Target: hydroxymethylglutaryl-CoA lyase, from Mesangiospermae. Target sequence: MGCSEISLGDTIGVGTPGTIIPMLESVIDTVPVDKLAVHFHDTYGQALSNILASLQMGISIVDSSVSGLGGCPYAKGASGNVATEDVVYMLNGLGVQTNVDLRQVMLAGDFICKQLGRPSASKTAIALSRTPAHASKL

Starting binder, a 75-residue minibinder and the first "current lead": RRVIIRSVTVVEDKDGNKVAAFVETEEDGDSVAVAFYQEKDDDEPAAKVFDDDGDDVYVRARIDDDDDVSIVVYR

Predicted complex (target, then binder):
Amino acid sequence: MGCSEISLGDTIGVGTPGTIIPMLESVIDTVPVDKLAVHFHDTYGQALSNILASLQMGISIVDSSVSGLGGCPYAKGASGNVATEDVVYMLNGLGVQTNVDLRQVMLAGDFICKQLGRPSASKTAIALSRTPAHASKL
Amino acid sequence: RRVIIRSVTVVEDKDGNKVAAFVETEEDGDSVAVAFYQEKDDDEPAAKVFDDDGDDVYVRARIDDDDDVSIVVYR
Repeated sequence: MGCSEISLGDTIGVGTPGTIIPMLESVIDTVPVDKLAVHFHDTYGQALSNILASLQMGISIVDSSVSGLGGCPYAKGASGNVATEDVVYMLNGLGVQTNVDLRQVMLAGDFICKQLGRPSASKTAIALSRTPAHASKL
Repeated sequence: RRVIIRSVTVVEDKDGNKVAAFVETEEDGDSVAVAFYQEKDDDEPAAKVFDDDGDDVYVRARIDDDDDVSIVVYR
């Protein structure tokens, strides 16, 4: 009692739907699903599938990082958290409303990648930057 | 159906400078993306705001020692 939201995470990024679904089932038994957020790292490329599985179970809050940059302080690695661009692209394809505009994320990601001298970890961002006319129509 | 994305990014480069970005939807449904670069000796870096209206909005942003972000918006 007193918690406004609870974030569930896979900070090492080793989880797959087969491990995440039973964990979520257990938590949903005790915490209202509308108070749960998921925070999945993409170390082994499973974050989007884990997010999709979580959405199917009723979760509606997702943590992410712009261009997949930024560290969870508990895990080493440049591509810890799932890229916001990748999540938004997936949710838009599902017809899901979000609080995030993909064009705006692309601009923010371009800014931070240039400041850091590092490439984006988002495949969506890389693909859209290669086709500027397509990106302008989003 | 609606999904809320909480997108906060803080990265430190090799020289101790910090880059931060976050994205949120404003009350009127417009989205705002904010990104900024903070040199380690800079107390009040200027931030770049990216909104869907095309307006430039300037923010002052600071990342403290605990990676908490504070923001003041100018119009």

Every structure and every binding result below came out of a model; nothing here was measured at the bench.

## Design 1: R1Q and V11D

Quick pass on R1Q plus V11D: the pair was predicted to help binding, so both mutations went into the current lead. Arg1, in the binder's N-terminal loop, had used its side chain to hydrogen-bond the backbone of the target's Leu55 and Ile59. Gln1 lost those bonds but kept the backbone pairing with the target's Gln97. On the first strand, Val11 had rested against the target's Leu69 and Leu116. Asp11 kept Leu116, formed a salt bridge with the target's Arg118 and hydrogen-bonded the backbone of Gly70. The new charge pairing probably outweighed what was lost at position 1, though the two mutations weren't separated.

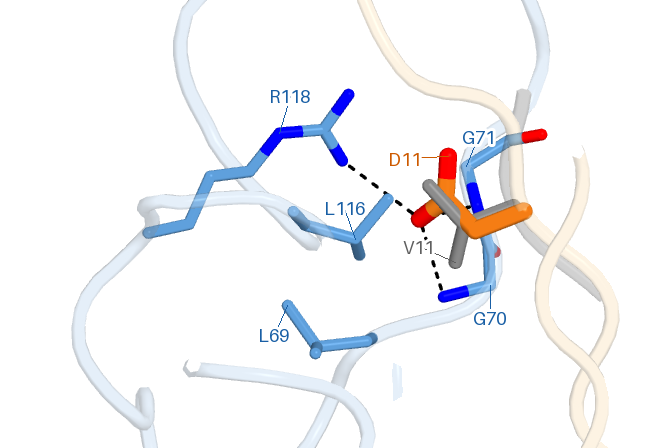
Close-up of V11D, with the old side chain in gray, the new one in orange and the target's Leu69, Gly70, Gly71, Leu116 and Arg118 in blue. Throughout, dashed lines are the polar contacts of just the one model drawn; a bond that most other predictions lack is treated as absent in the text.

## Design 2: S7E and V10A

On the matter of S7E with V10A, predicted binding suffered, and the current lead stayed as it was. Both positions are on the first strand. Ser7 had hydrogen-bonded the target's Thr84 and sat against it. Glu7 did the same and added a hydrogen bond to the backbone of the target's Val66, so position 7 looked better on paper. Val10 had only light contact with the target's Gly70 and Gly71, and Ala10 kept just the Gly70 part. The losses showed up next door: Ile5 came away from the target's Leu91, and Asp11 no longer sat against Gly70 or Leu116. That loosening may be why the design slipped, but the contacts don't say which mutation caused it.

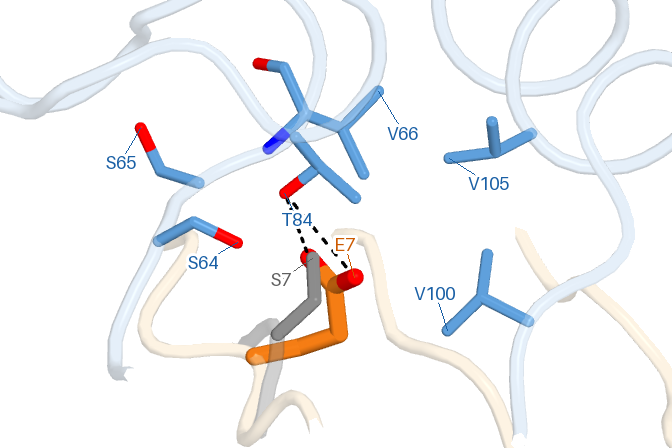
Close-up of S7E with the target's Ser64, Ser65, Val66, Thr84, Val100 and Val105.

## Design 3: V8T and A35W

Annotation for V8T plus A35W: predicted to reduce affinity, so neither was kept. Val8, on the first strand, had lightly touched the target's Ser64 and Ser65, and Thr8 gained a backbone-to-backbone hydrogen bond with Ser64. Ala35, on the third strand, had nestled against the target's Ala108 and Phe111. Trp35 held on to Phe111, picked up Ile112 and gave up Ala108. Nearby, the binder's Val19 lost its contact with the target's Gln115. Trp is far larger than Ala, so crowding at position 35 is a plausible reason, but V8T was along for the ride.

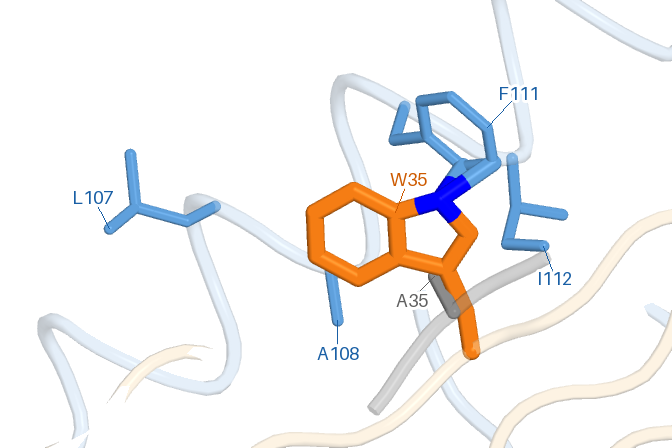
Close-up of A35W with the target's Leu107, Ala108, Phe111 and Ile112.

## Design 4: E12D and D13Y

As a variant of the current lead, E12D with D13Y was predicted to be a much weaker binder, and it was dropped. These residues sit at the far end of the first strand. Glu12 had made a hydrogen bond from its own backbone to the target's Arg118, while Asp13 had brushed the target's Gln115, Leu116 and Arg118. With both mutations in, the model couldn't settle on a reliable docked arrangement, so there are no new contacts to read. D13Y does remove a negative charge near Arg118, which may have contributed.

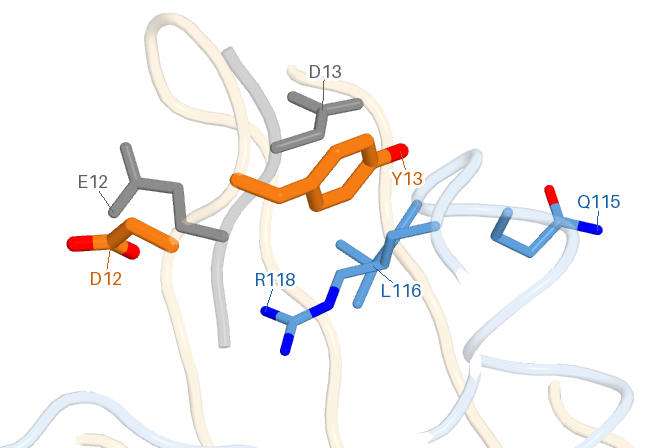
Close-up of D13Y and E12D with the target's Gln115, Leu116 and Arg118.

## Design 5: Y37E and F50Y

When Y37E and F50Y were introduced into the current lead, predicted binding to the target improved, and both were carried forward. Tyr37, on the third strand, had leaned on the target's Phe111 and Gln115, and Glu37 kept only a light touch on the two. Phe50, on the fourth strand, had sat against the target's Gln104, Leu107 and Ala108, and Tyr50 covered exactly the same residues. So position 50 kept its aromatic ring and gained a polar group, while position 37 gave up contact. Nothing in these contacts really explains the gain, and the credit can't be split.

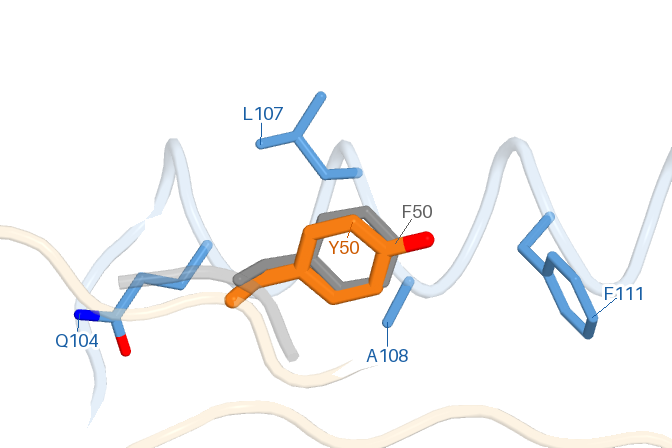
Close-up of F50Y with the target's Gln104, Leu107, Ala108 and Phe111.

## Design 6: V8I, F22A and S31P

Quick pass on V8I, F22A and S31P: predicted to help binding, and all three joined the current lead. Ser31, on the third strand, had hydrogen-bonded the backbone of the target's Asn99. Pro31 lost that but sat against the target's Val100 and Asp101, with its own backbone bonded to Gln104. The binder's Val32 gained a backbone bond to Gln104 too. Ile8 gave up its backbone pairing with the target's Ser64, and position 22, on the second strand, only grazed Val66 before and after. The clearest new contacts are around Pro31, so it may have helped, but three mutations at once leave that open.

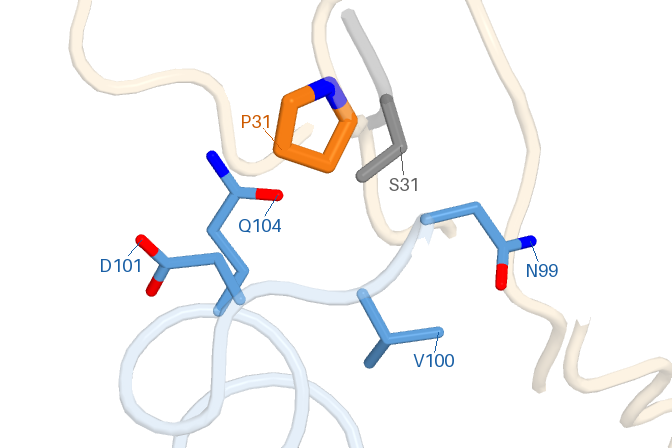
Close-up of S31P with the target's Asn99, Val100, Asp101 and Gln104.

## Design 7: V3I and V32A

On the matter of V3I with V32A, predicted binding suffered badly, and the current lead didn't change. Val3, in the N-terminal loop, was surrounded by the target's Leu55, Ser60, Leu91 and Val96, and paired backbone-to-backbone with Gln97. Val32, on the third strand, reached the target's Gln104 through its backbone. The model found no dependable pose for the double mutant. Ile is a little bigger than Val, so a tight fit around position 3 is one possible reason, but V32A could equally be to blame.

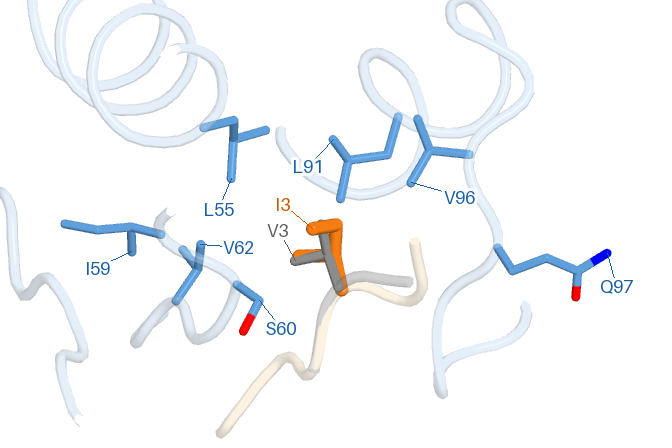
Close-up of V3I with the target's Leu55, Ile59, Ser60, Val62, Leu91, Val96 and Gln97.

## Design 8: V19I and A22S

Annotation for V19I plus A22S: predicted to cut affinity sharply, so the current lead held. Val19, on the second strand, had touched the target's Ile112, Gln115 and Leu116. Ile19, despite being larger, kept only Leu116. Ala22 had grazed the target's Val66, and Ser22 had no lasting contact at all. The extra bulk at position 19 may have fitted poorly, since contact was lost there rather than gained.

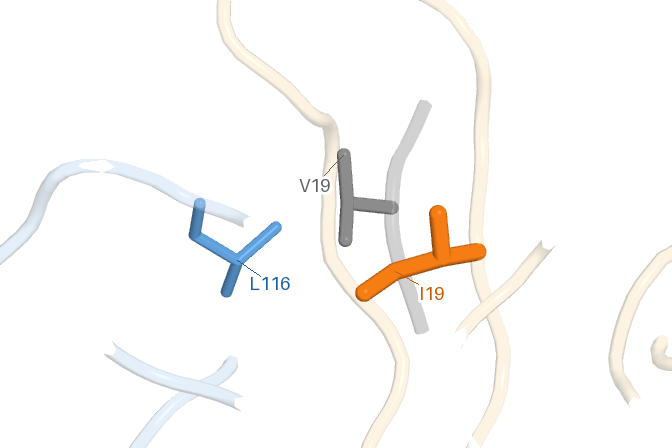
Close-up of V19I with the target's Leu116, the old binder laid onto the new pose.

## Design 9: V19D and E37K

As a variant of the current lead, V19D with E37K was predicted to be a far weaker binder, and it was discarded. Val19 again started out against the target's Ile112, Gln115 and Leu116, and Glu37 lightly touched Phe111 and Gln115. The model gave no trustworthy pose for the variant. Putting a charged Asp against the greasy Ile112 and Leu116 is a likely problem, though E37K also flipped a charge nearby.

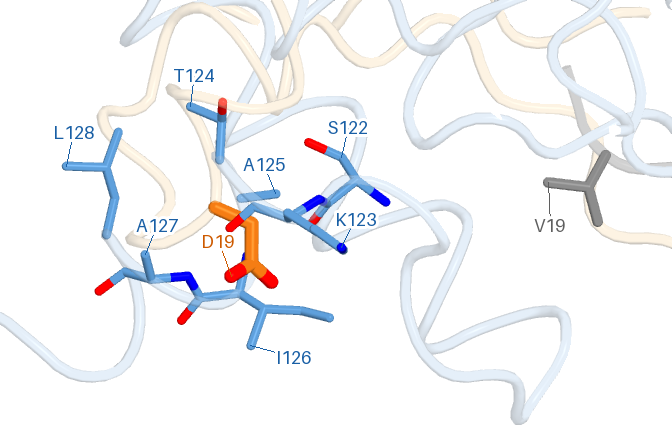
Close-up of V19D, the variant laid onto the earlier design's pose, with the target's Ser122, Lys123, Thr124, Ala125, Ile126, Ala127 and Leu128.

## Design 10: S7G and E26D

When S7G and E26D were introduced into the current lead, predicted binding improved, and both were kept. Ser7 had hydrogen-bonded the target's Thr84 and the backbone of Ser64. Gly7 has no side chain to do that and only skimmed Ser64, Val66 and Thr84. Around it, Ile8 regained its backbone pairing with Ser64, Thr9 hydrogen-bonded the backbone of the target's Leu69, and Val23 reached Val105. Position 26, on the second strand, didn't contact the target before or after. A smaller residue at position 7 may let the strand sit better, which would also fit the poor showing of S7E.

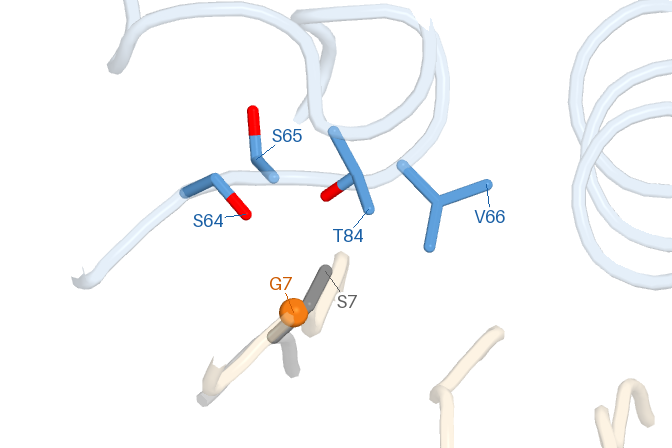
Close-up of S7G with the target's Ser64, Ser65, Val66 and Thr84.

## Design 11: D11L and D13Y

Quick pass on D11L plus D13Y: predicted to hurt binding a lot, and the current lead stood. Asp11 had its salt bridge with the target's Arg118 and sat against Gly70 and Leu116. Leu11 held none of that. Tyr13 only skimmed Leu116, where Asp13 had also touched Gln115. Leu can't pair with a positive charge, so the lost salt bridge is the likeliest reason, with D13Y a possible accomplice.

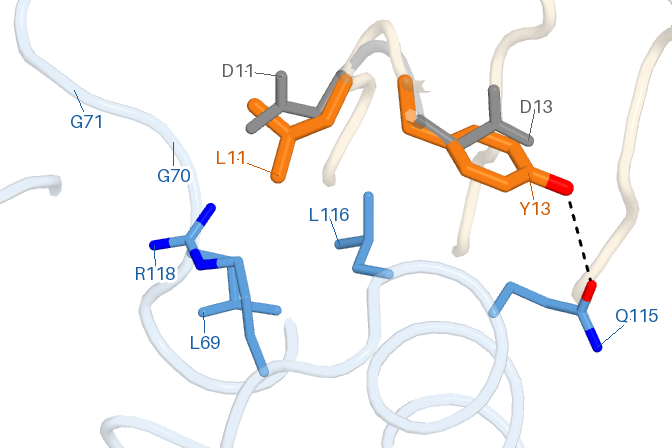
Close-up of D11L and D13Y with the target's Leu69, Gly70, Gly71, Gln115, Leu116 and Arg118.

## Design 12: R6Q and A33V

On the matter of R6Q with A33V, predicted binding suffered, and neither was adopted. Arg6, on the first strand, had a salt bridge with the target's Asp63. Gln6 swapped it for hydrogen bonds to Glu5 and Asp63 and kept the backbone pairing with Val62 and Ser64. On the third strand, Ala33 had touched only the target's Gln104, while Val33 added Val105 and Ala108. Meanwhile the binder's Val23 lost Val105. The local contacts look no poorer overall, so they don't explain the drop.

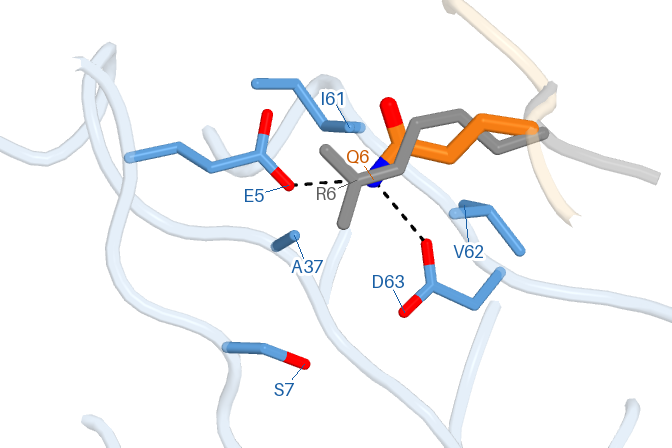
Close-up of R6Q with the target's Glu5, Ser7, Ala37, Ile61, Val62 and Asp63.

## Design 13: I8Y and E12Y

Annotation for I8Y plus E12Y: predicted to reduce affinity severely, so the current lead remained. Tyr8 kept the backbone pairing with the target's Ser64 that Ile8 had, and Tyr12 skimmed Leu116 just as Glu12 had. The one loss was some distance away, where the binder's Arg2 left the target's Gln97. That is too little to account for such a large fall.

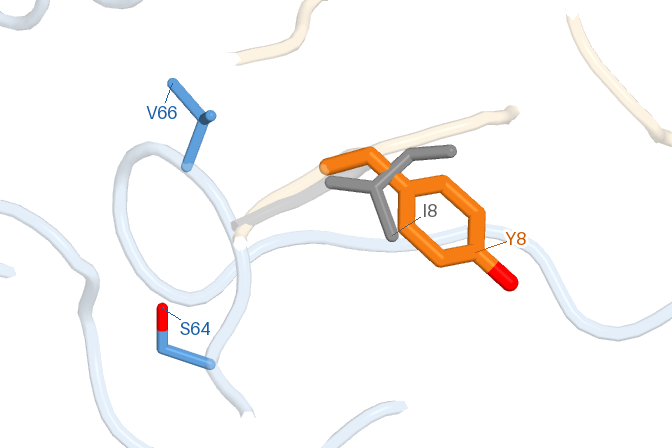
Close-up of I8Y with the target's Ser64 and Val66.

## Design 14: R6Q, E12D and E37Q

As a variant of the current lead, R6Q with E12D and E37Q was predicted to bind about equally well, so the lead wasn't replaced. Gln6 again traded the Asp63 salt bridge for hydrogen bonds to the target's Glu5 and Asp63. Asp12 still skimmed Leu116, and Gln37 still skimmed Phe111 and Gln115. The polar replacement at position 6 probably makes up for the lost charge. That also shifts some suspicion for design 12 onto A33V.

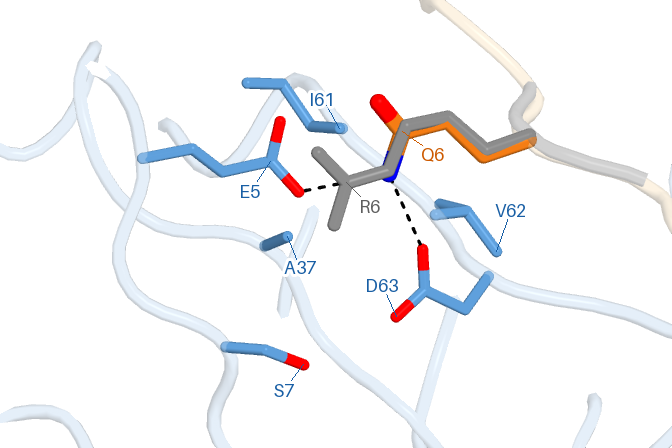
Close-up of R6Q, here combined with E12D and E37Q, with the target's Glu5, Ser7, Ala37, Ile61, Val62 and Asp63.

## Design 15: A33I and A35F

When A33I and A35F were introduced into the current lead, predicted binding was greatly weakened, and both were left out. Ile33 kept the target's Gln104 and added Ala108. Phe35 kept Ala108 and Phe111 and added Leu107. But Pro31 lost both Val100 and its backbone bond to Gln104, and Val19 swapped Leu116 for Phe111. Two larger side chains side by side on this strand may have pushed their neighbors out of place.

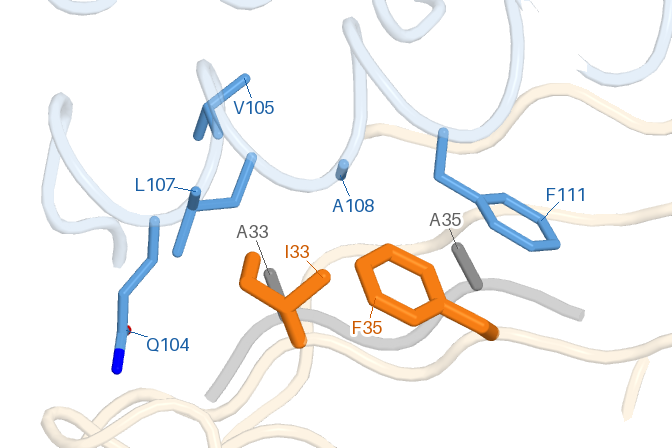
Close-up of A33I and A35F with the target's Gln104, Val105, Leu107, Ala108 and Phe111.

## Design 16: D11L, F36L and D52L

Quick pass on D11L, F36L and D52L: predicted to hurt binding badly, and the current lead was unchanged. Asp11 had its salt bridge with the target's Arg118, Phe36 lightly touched Phe111, and Asp52, in a loop, sat near the target's Asp101, a pairing of like charges. The model couldn't place this variant reliably. Losing the Arg118 salt bridge is again a reasonable suspect, while any relief from removing Asp52 can't be judged in this mix.

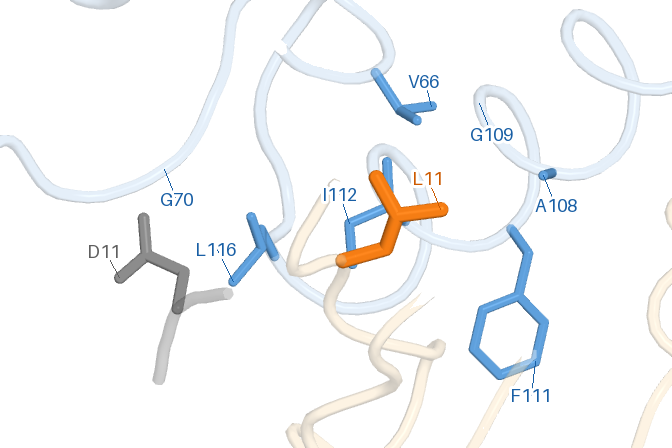
Close-up of D11L, the variant laid onto the earlier design's pose, with the target's Val66, Gly70, Ala108, Gly109, Phe111, Ile112 and Leu116.

## Where it ended up

The best design overall was the lead set by design 10, predicted to bind far better than the start. It carries R1Q, S7G, V8I, V11D, F22A, E26D, S31P, Y37E and F50Y. Final sequence: QRVIIRGITVDEDKDGNKVAAAVETDEDGDPVAVAFEQEKDDDEPAAKVYDDDGDDVYVRARIDDDDDVSIVVYR

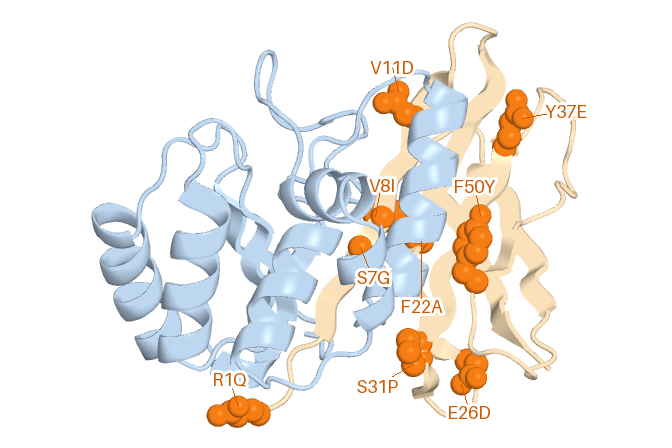
The whole final complex, target in pale blue and binder in pale orange, with the side chains that differ from the start shown as orange spheres.

## What this target wants from a binder

The predictions favor a first strand that pairs backbone-to-backbone with the target's Ser60, Val62 and Ser64, with Val3 and Ile5 filling the greasy surface around Leu55, Val87, Val88 and Leu91. Position 6 seems happy with Arg or Gln, either of which can engage Asp63. Position 7 looks best small: Gly came with a gain, Glu with a loss. At position 8, Ile was in a winning set, while Thr and Tyr were in losing ones.

Position 11 wants a negative charge for Arg118. Asp arrived with a gain, and Leu was in two designs that fell hard, though never alone. Tyr at position 13 also turned up only in designs that fell hard, again always in company.

On the second strand, keep Val19 against Ile112 and Leu116; both the larger Ile and the charged Asp came with large predicted losses. On the third strand, keep Ala33 and Ala35 small, since every larger replacement was in a weaker design, even when it added contacts. Pro31 and Tyr50 both came in with gains and sit well around Gln104, but neither was tested alone.

So avoid bulk at positions 33 and 35, charge at 19 and greasy residues at 11. Asp52 near Asp101 still looks awkward, and changing it on its own remains untested.